# Substitutions in a nanobody against a SelB winged-helix protein

Our target is the elongation factor SelB fourth winged-helix domain-containing protein from Ardenticatena maritima.

Target sequence: MDQLLAAFRAHPTRPPSASEAARMVGEDVLDLLIARGDLVRVSADVLFLPETYAQMVERIQALIRERGSVTVAEVRDQLETSRKYAVALLEHLDERRITRRVGDARVLR

Starting nanobody, numbered sequentially rather than by an antibody scheme: QVQLQESGGGLVQAGGSLRLSCAASGSISSANSMGWYRQAPGKQREFVAISVLGMIFYAGSVKGRFTISRDNAKNTVYLQMNSLEPEDTAVYYCNVLIGGEQYWGQGTQVTVSA

Every structure and binding outcome here is a prediction, with no experimental measurement behind it.

## V52I

We begin with V52I in the binder's CDR2 loop, where Val52 rests against the target's Tyr53 and Ala54. What follows for predicted binding is severe impairment. The mutant has no reliable placement on the target, which suggests little room for an extra carbon. The starting design remains the incumbent, our best so far.

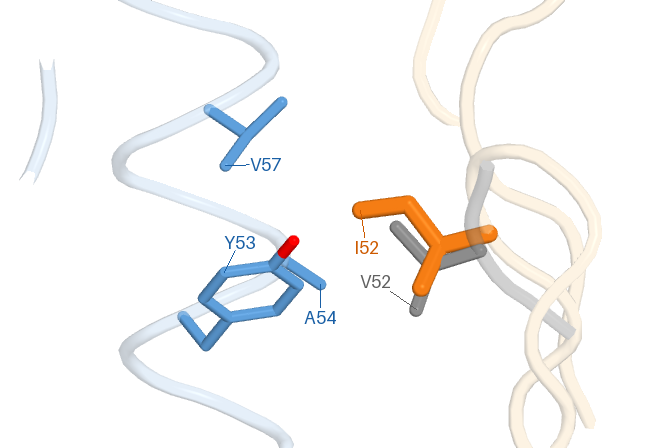
V52I beside target Tyr53, Ala54 and Val57, with the old side chain gray, the new one orange and target residues blue. The close-ups each come from a single predicted structure, whose polar contacts are dashed; the text follows the consensus of the predictions, so the two can differ.

## V52I/E101R

Now the same substitution against target Tyr53 and Ala54 comes with E101R, at a CDR3 position without a steady partner. This complex is likely far looser than the incumbent's. No convincing arrangement emerges, and since V52I alone does that, we learn little about the arginine.

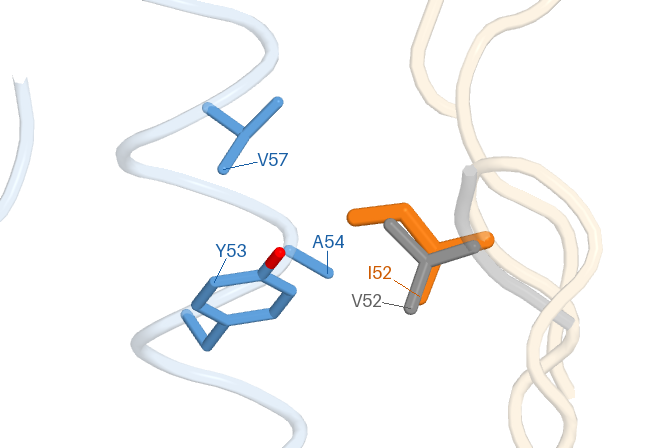
V52I from this pair, with target Tyr53, Ala54 and Val57.

## V52I/L97Y

Here V52I joins L97Y, which replaces a CDR3 leucine lying against target Ala54, Gln55 and Glu58. The computed call: much worse. The binding mode is again uncertain, and V52I could mask whatever the tyrosine does.

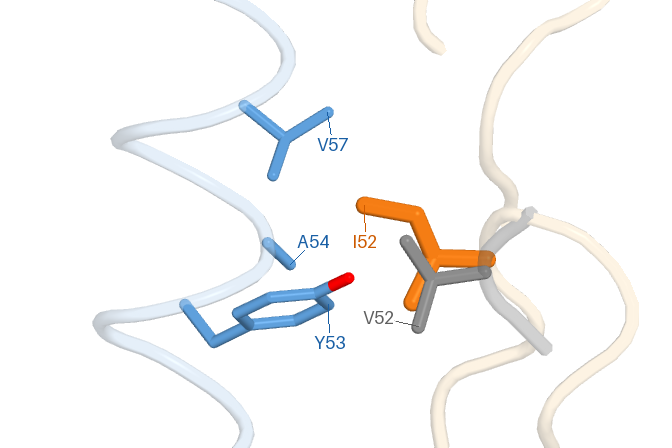
The V52I site of V52I/L97Y, near target Tyr53, Ala54 and Val57.

## F57H/G99R

The binder's Phe57 covers target Val40 and Pro50, while its Gly99 backbone hydrogen-bonds to target Glu58. Given F57H/G99R, we would expect greatly diminished binding. The nanobody finds no dependable position. Histidine may be too polar for that patch, or arginine may strain the glycine's loop.

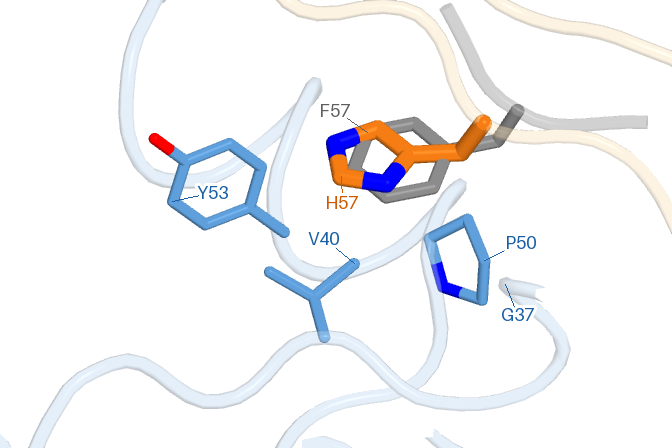
F57H among target Gly37, Val40, Pro50 and Tyr53.

## L53F/L97R

The binder's Leu53 touches target Val57 and Ile98, with a backbone hydrogen bond to target Arg96. We change it and Leu97, the partner of target Ala54, Gln55 and Glu58, by L53F/L97R. The predicted consequence is a large impairment. Without a trustworthy complex to inspect, we can only suspect that one or both larger side chains fit poorly.

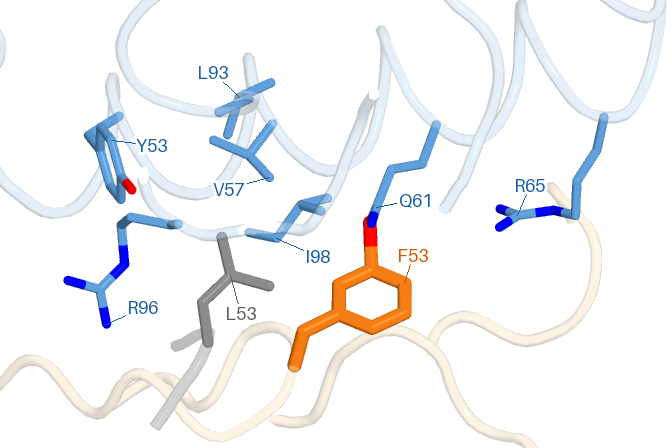
L53F with target residues including Val57, Leu93, Arg96 and Ile98.

## S33R/G99P

In CDR1, Ser33 only grazes target Ala54, and in CDR3, Gly99 bonds to target Glu58. With S33R/G99P, the complex is likely much looser than the incumbent's, and its geometry is unresolved. Proline has no backbone NH to donate and arginine needs far more space than serine, so either could be responsible.

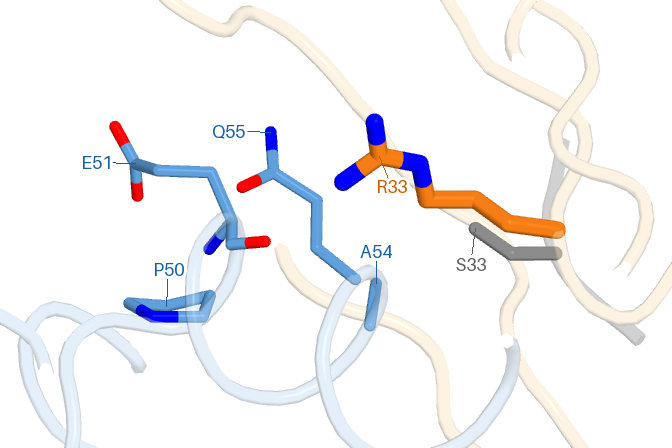
S33R laid onto the incumbent's pose, near target Pro50, Glu51, Ala54 and Gln55.

## N32Y/F57Q

This mutant replaces the binder's Asn32, hydrogen-bonded to target Glu58, and its Phe57, which lies on target Val40 and Pro50. For N32Y/F57Q, the prediction is far worse. No clear docking appears. Plausibly, polar glutamine is a poor substitute for the ring, though the bulky tyrosine could also be responsible.

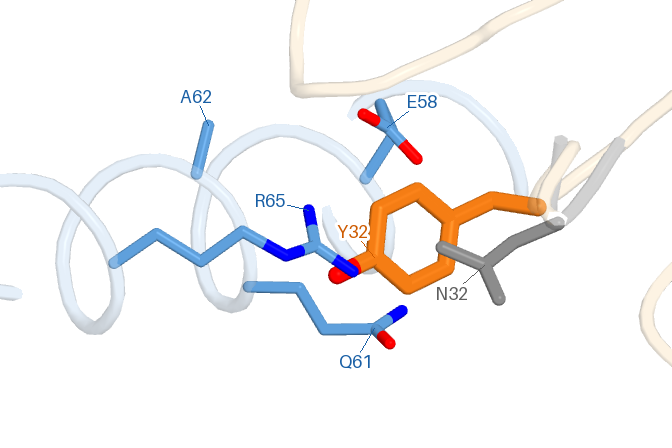
N32Y superimposed on the incumbent's pose, with target Glu58, Gln61, Ala62 and Arg65.

## L97R/G100H

Both substitutions fall in CDR3, where Leu97 contacts target Ala54, Gln55 and Glu58, and the binder's Gly100 backbone bonds to that same glutamate. Given L97R/G100H, expected binding is sharply diminished. We get no credible bound structure. Apparently a nearby glutamate is not enough to make this more basic pair fit.

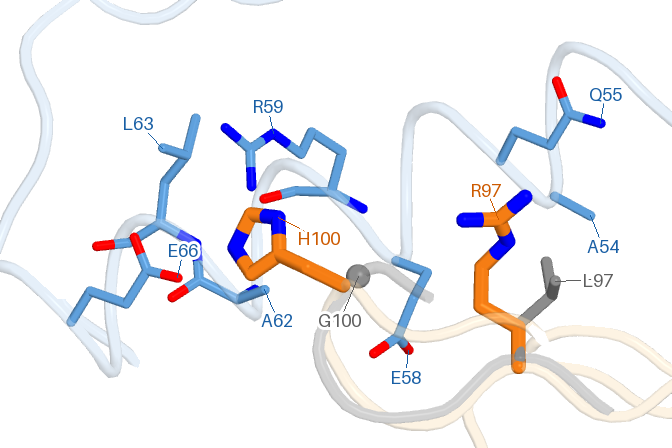
L97R/G100H laid onto the incumbent's pose, along target residues including Ala54, Gln55, Glu58 and Arg59.

## G100N

Next the binder is changed by G100N alone, at that glycine bonded to target Glu58. What follows is a predicted impairment. Asn100 hydrogen-bonds to target Arg59 and Glu66 and leans on that arginine. But its backbone bond to Glu58 is gone, as is the one from binder Leu53 to target Arg96. The new contacts seem not to repay those losses.

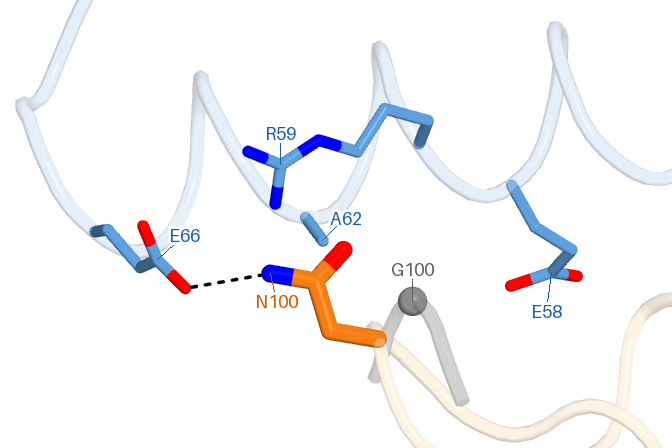
G100N with target Glu58, Arg59, Ala62 and Glu66.

## F57Y/Q102M

F57Y adds a hydroxyl to the ring on target Val40 and Pro50, and Q102M replaces a CDR3 glutamine that just brushes target Gln55. The resulting complex is likely far looser than the incumbent's. It cannot be placed with confidence. Burying a hydroxyl may be costly, but we cannot separate that from the methionine's effect.

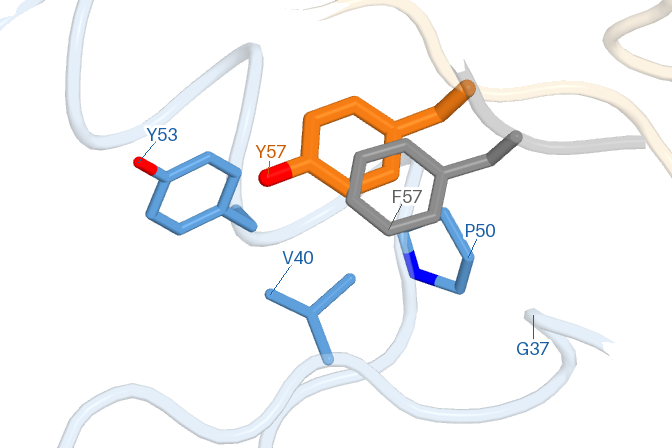
F57Y beside target Gly37, Val40, Pro50 and Tyr53.

## I98N

The binder's own Ile98, in CDR3, makes only glancing contact with target Glu58. For I98N, the computed call: better. Asn98 is just as peripheral, and binder Ile50 loses its contact with target Pro50, so the contacts do not explain the gain. We carry I98N forward in the new incumbent.

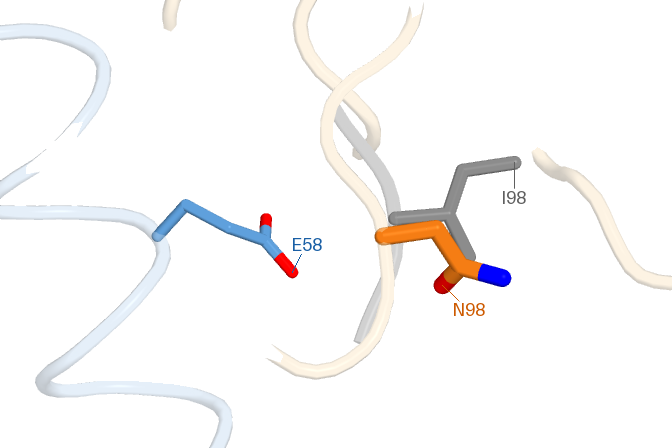
I98N next to target Glu58.

## L53V/M55E

Back in CDR2, Leu53 sits on target Val57 and Ile98, and binder Met55 lies against target Tyr53 and Arg96. Given L53V/M55E, we would expect diminished binding.

Yet the contacts look attractive. The valine keeps the leucine's partners, including the backbone bond to target Arg96. The glutamate forms a salt bridge with that arginine and a hydrogen bond to target Tyr53, and binder Tyr37 reaches target Glu51. Perhaps valine fills its space less well, or glutamate pays too much to shed water. Neither substitution stays.

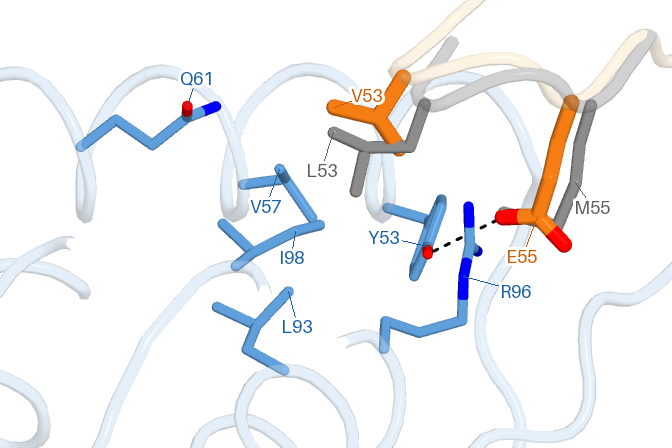
L53V/M55E with target residues including Tyr53, Val57, Arg96 and Ile98.

## S33L/Y58I

The binder's Ser33 hardly meets target Ala54, and its Tyr58 skims target Gly37 and Asp38. Change them by S33L/Y58I, and what follows is a large predicted impairment. No well-defined complex results. Such light contacts explain little, although either residue might help shape its loop.

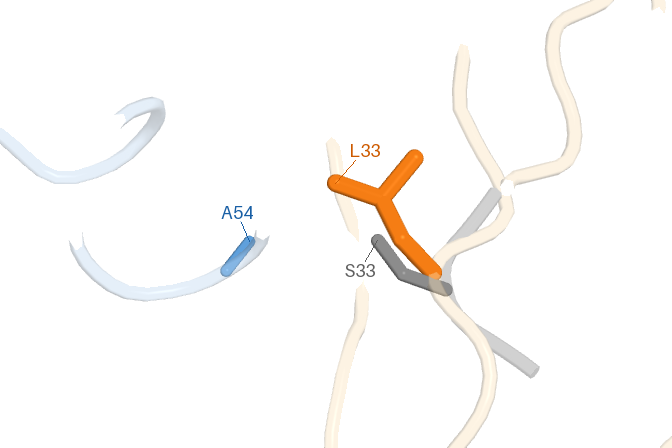
S33L beside target Ala54.

## M55T/L97I

M55T shortens the side chain against target Tyr53 and Arg96, while L97I moves the branch point of the one against target Ala54, Gln55 and Glu58. This complex is likely tighter than the incumbent's.

The isoleucine keeps the same partners, and the threonine scarcely reaches target Arg96. Binder Gly99 lets go of target Glu58, while binder Ser33 now nestles against it, hydrogen-bonding through both backbone and side chain. That rearrangement may be the benefit, though we cannot credit either substitution alone. Both join I98N in the incumbent.

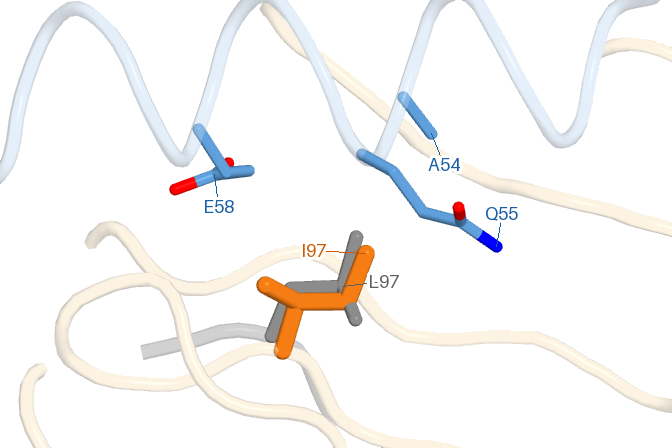
L97I against target Ala54, Gln55 and Glu58.

## I97V

Now I97V takes one carbon from that isoleucine spanning target Ala54, Gln55 and Glu58. The predicted verdict: much worse. Valine still touches the glutamine and glutamate but loses the alanine. Both leucine and isoleucine reach it, which suggests that this small hydrophobic contact matters considerably.

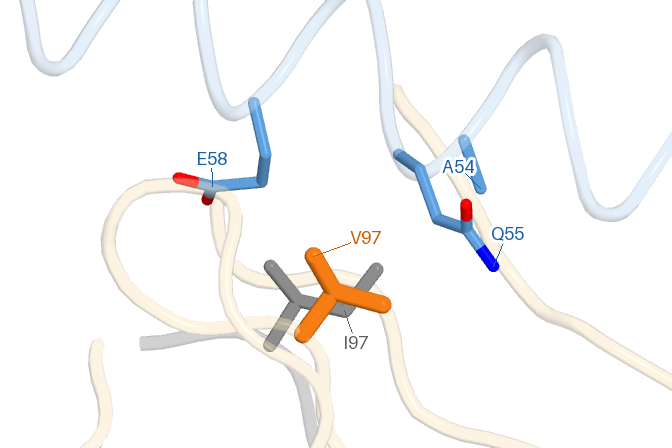
I97V with target Ala54, Gln55 and Glu58.

## I50E

In the current incumbent, Ile50 of CDR2 rests on target Pro50 and Glu51. Given I50E, expected binding is greatly diminished. The mutant has no settled orientation. A likely reason is that we have traded hydrophobic packing for a negative charge right beside a target glutamate.

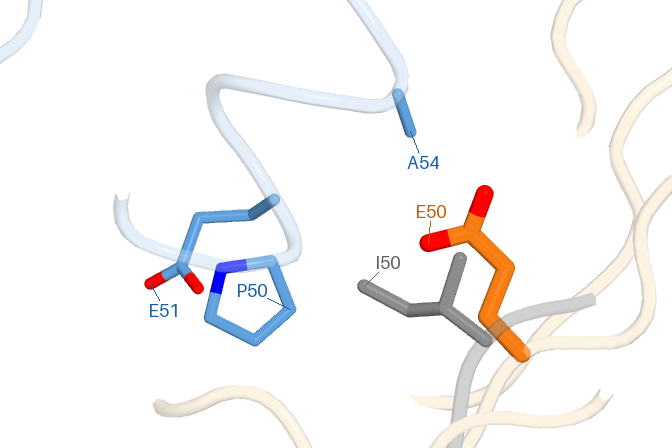
I50E overlaid on the incumbent's pose, near target Pro50, Glu51 and Ala54.

## L53G/Y58F

L53G removes the side chain touching target Val57 and Ile98, and Y58F takes the hydroxyl from a ring now brushing target Arg36 and Gly37. The modelled result is severe impairment, with no reliable docking. Lost packing and a floppier CDR2 are plausible causes, though the glycine is not tested alone.

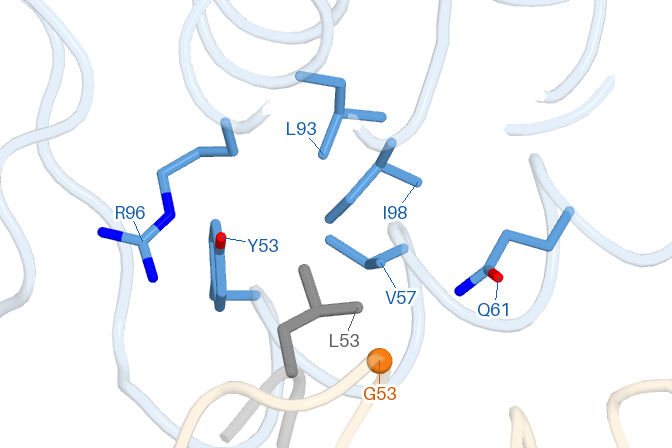
L53G with target residues including Val57, Leu93, Arg96 and Ile98.

## T55D/Q102N

The binder's Thr55 has only a marginal contact with target Arg96, and its Gln102 by now rests on target Gln55. The complex bearing T55D/Q102N is likely tighter than the incumbent's.

The aspartate forms a salt bridge with target Arg96, and the asparagine hydrogen-bonds to target Gln55. Meanwhile, binder Ile50 shifts from target Pro50 and Glu51 to Ala54, and binder Lys63 loses its bond to the target's Ala35 backbone. The short polar side chains plausibly suit their partners, but their separate contributions are unknown. We keep both.

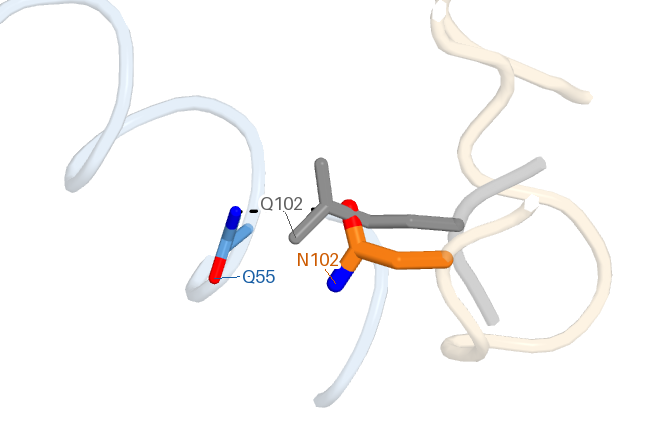
Q102N beside target Gln55.

## A31M/S33R

In CDR1, Ala31 lies at the fringe of target Glu58 and Arg65, while binder Ser33 touches and hydrogen-bonds to that glutamate. For A31M/S33R, the computed call: far worse. No convincing complex emerges. Arginine may be too long for the serine's place, although the methionine could contribute too.

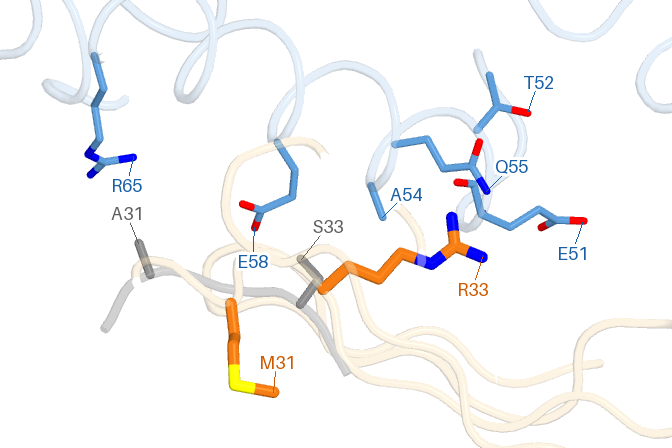
A31M/S33R laid onto the incumbent's pose, with target residues including Ala54, Gln55, Glu58 and Arg65.

## The best design and what the predictions favor

Our best design carries M55D/L97I/I98N/Q102N. It is predicted to bind far better than the start, with a confidently modelled interface.

Its sequence: QVQLQESGGGLVQAGGSLRLSCAASGSISSANSMGWYRQAPGKQREFVAISVLGDIFYAGSVKGRFTISRDNAKNTVYLQMNSLEPEDTAVYYCNVINGGENYWGQGTQVTVSA

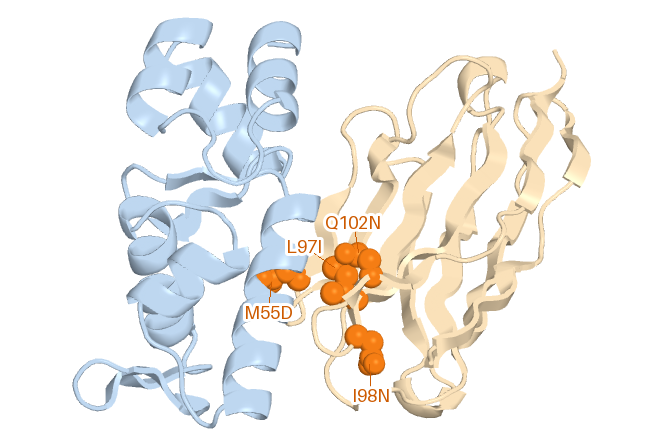
The whole complex, with the target pale blue, the binder pale orange and the side chains of M55D/L97I/I98N/Q102N as orange spheres.

So what does this target want? The predictions favor closely fitted hydrophobic side chains along its helix from Pro50 to Glu58. On the binder, that means valine at 52, leucine at 53, phenylalanine at 57 and isoleucine at 50 and 97, supported by framework Tyr37 and Phe47. Size appears critical, since one carbon more at 52 or one fewer at 97 carries a large predicted cost.

Around that core, they favor short polar side chains: binder Ser33 for target Glu58, binder Asp55 for target Arg96, and binder Asn102 for target Gln55. Asparagine is also preferred to isoleucine at binder position 98, for reasons the contacts leave open. At the edge, framework Gly60 and Lys63 hydrogen-bond to target Asp38 and the target's Arg36 backbone, respectively, although the lysine sits close to that arginine's like charge.

They disfavor glutamate at binder position 50 and asparagine in place of its Gly100. With less certainty, because these substitutions come in pairs, they also argue against bulk at 33, more polar residues at 57, arginine at 97 and replacing Leu53 or Gly99. New hydrogen bonds or salt bridges alone do not ensure better predicted binding, so always ask what is given up to make them.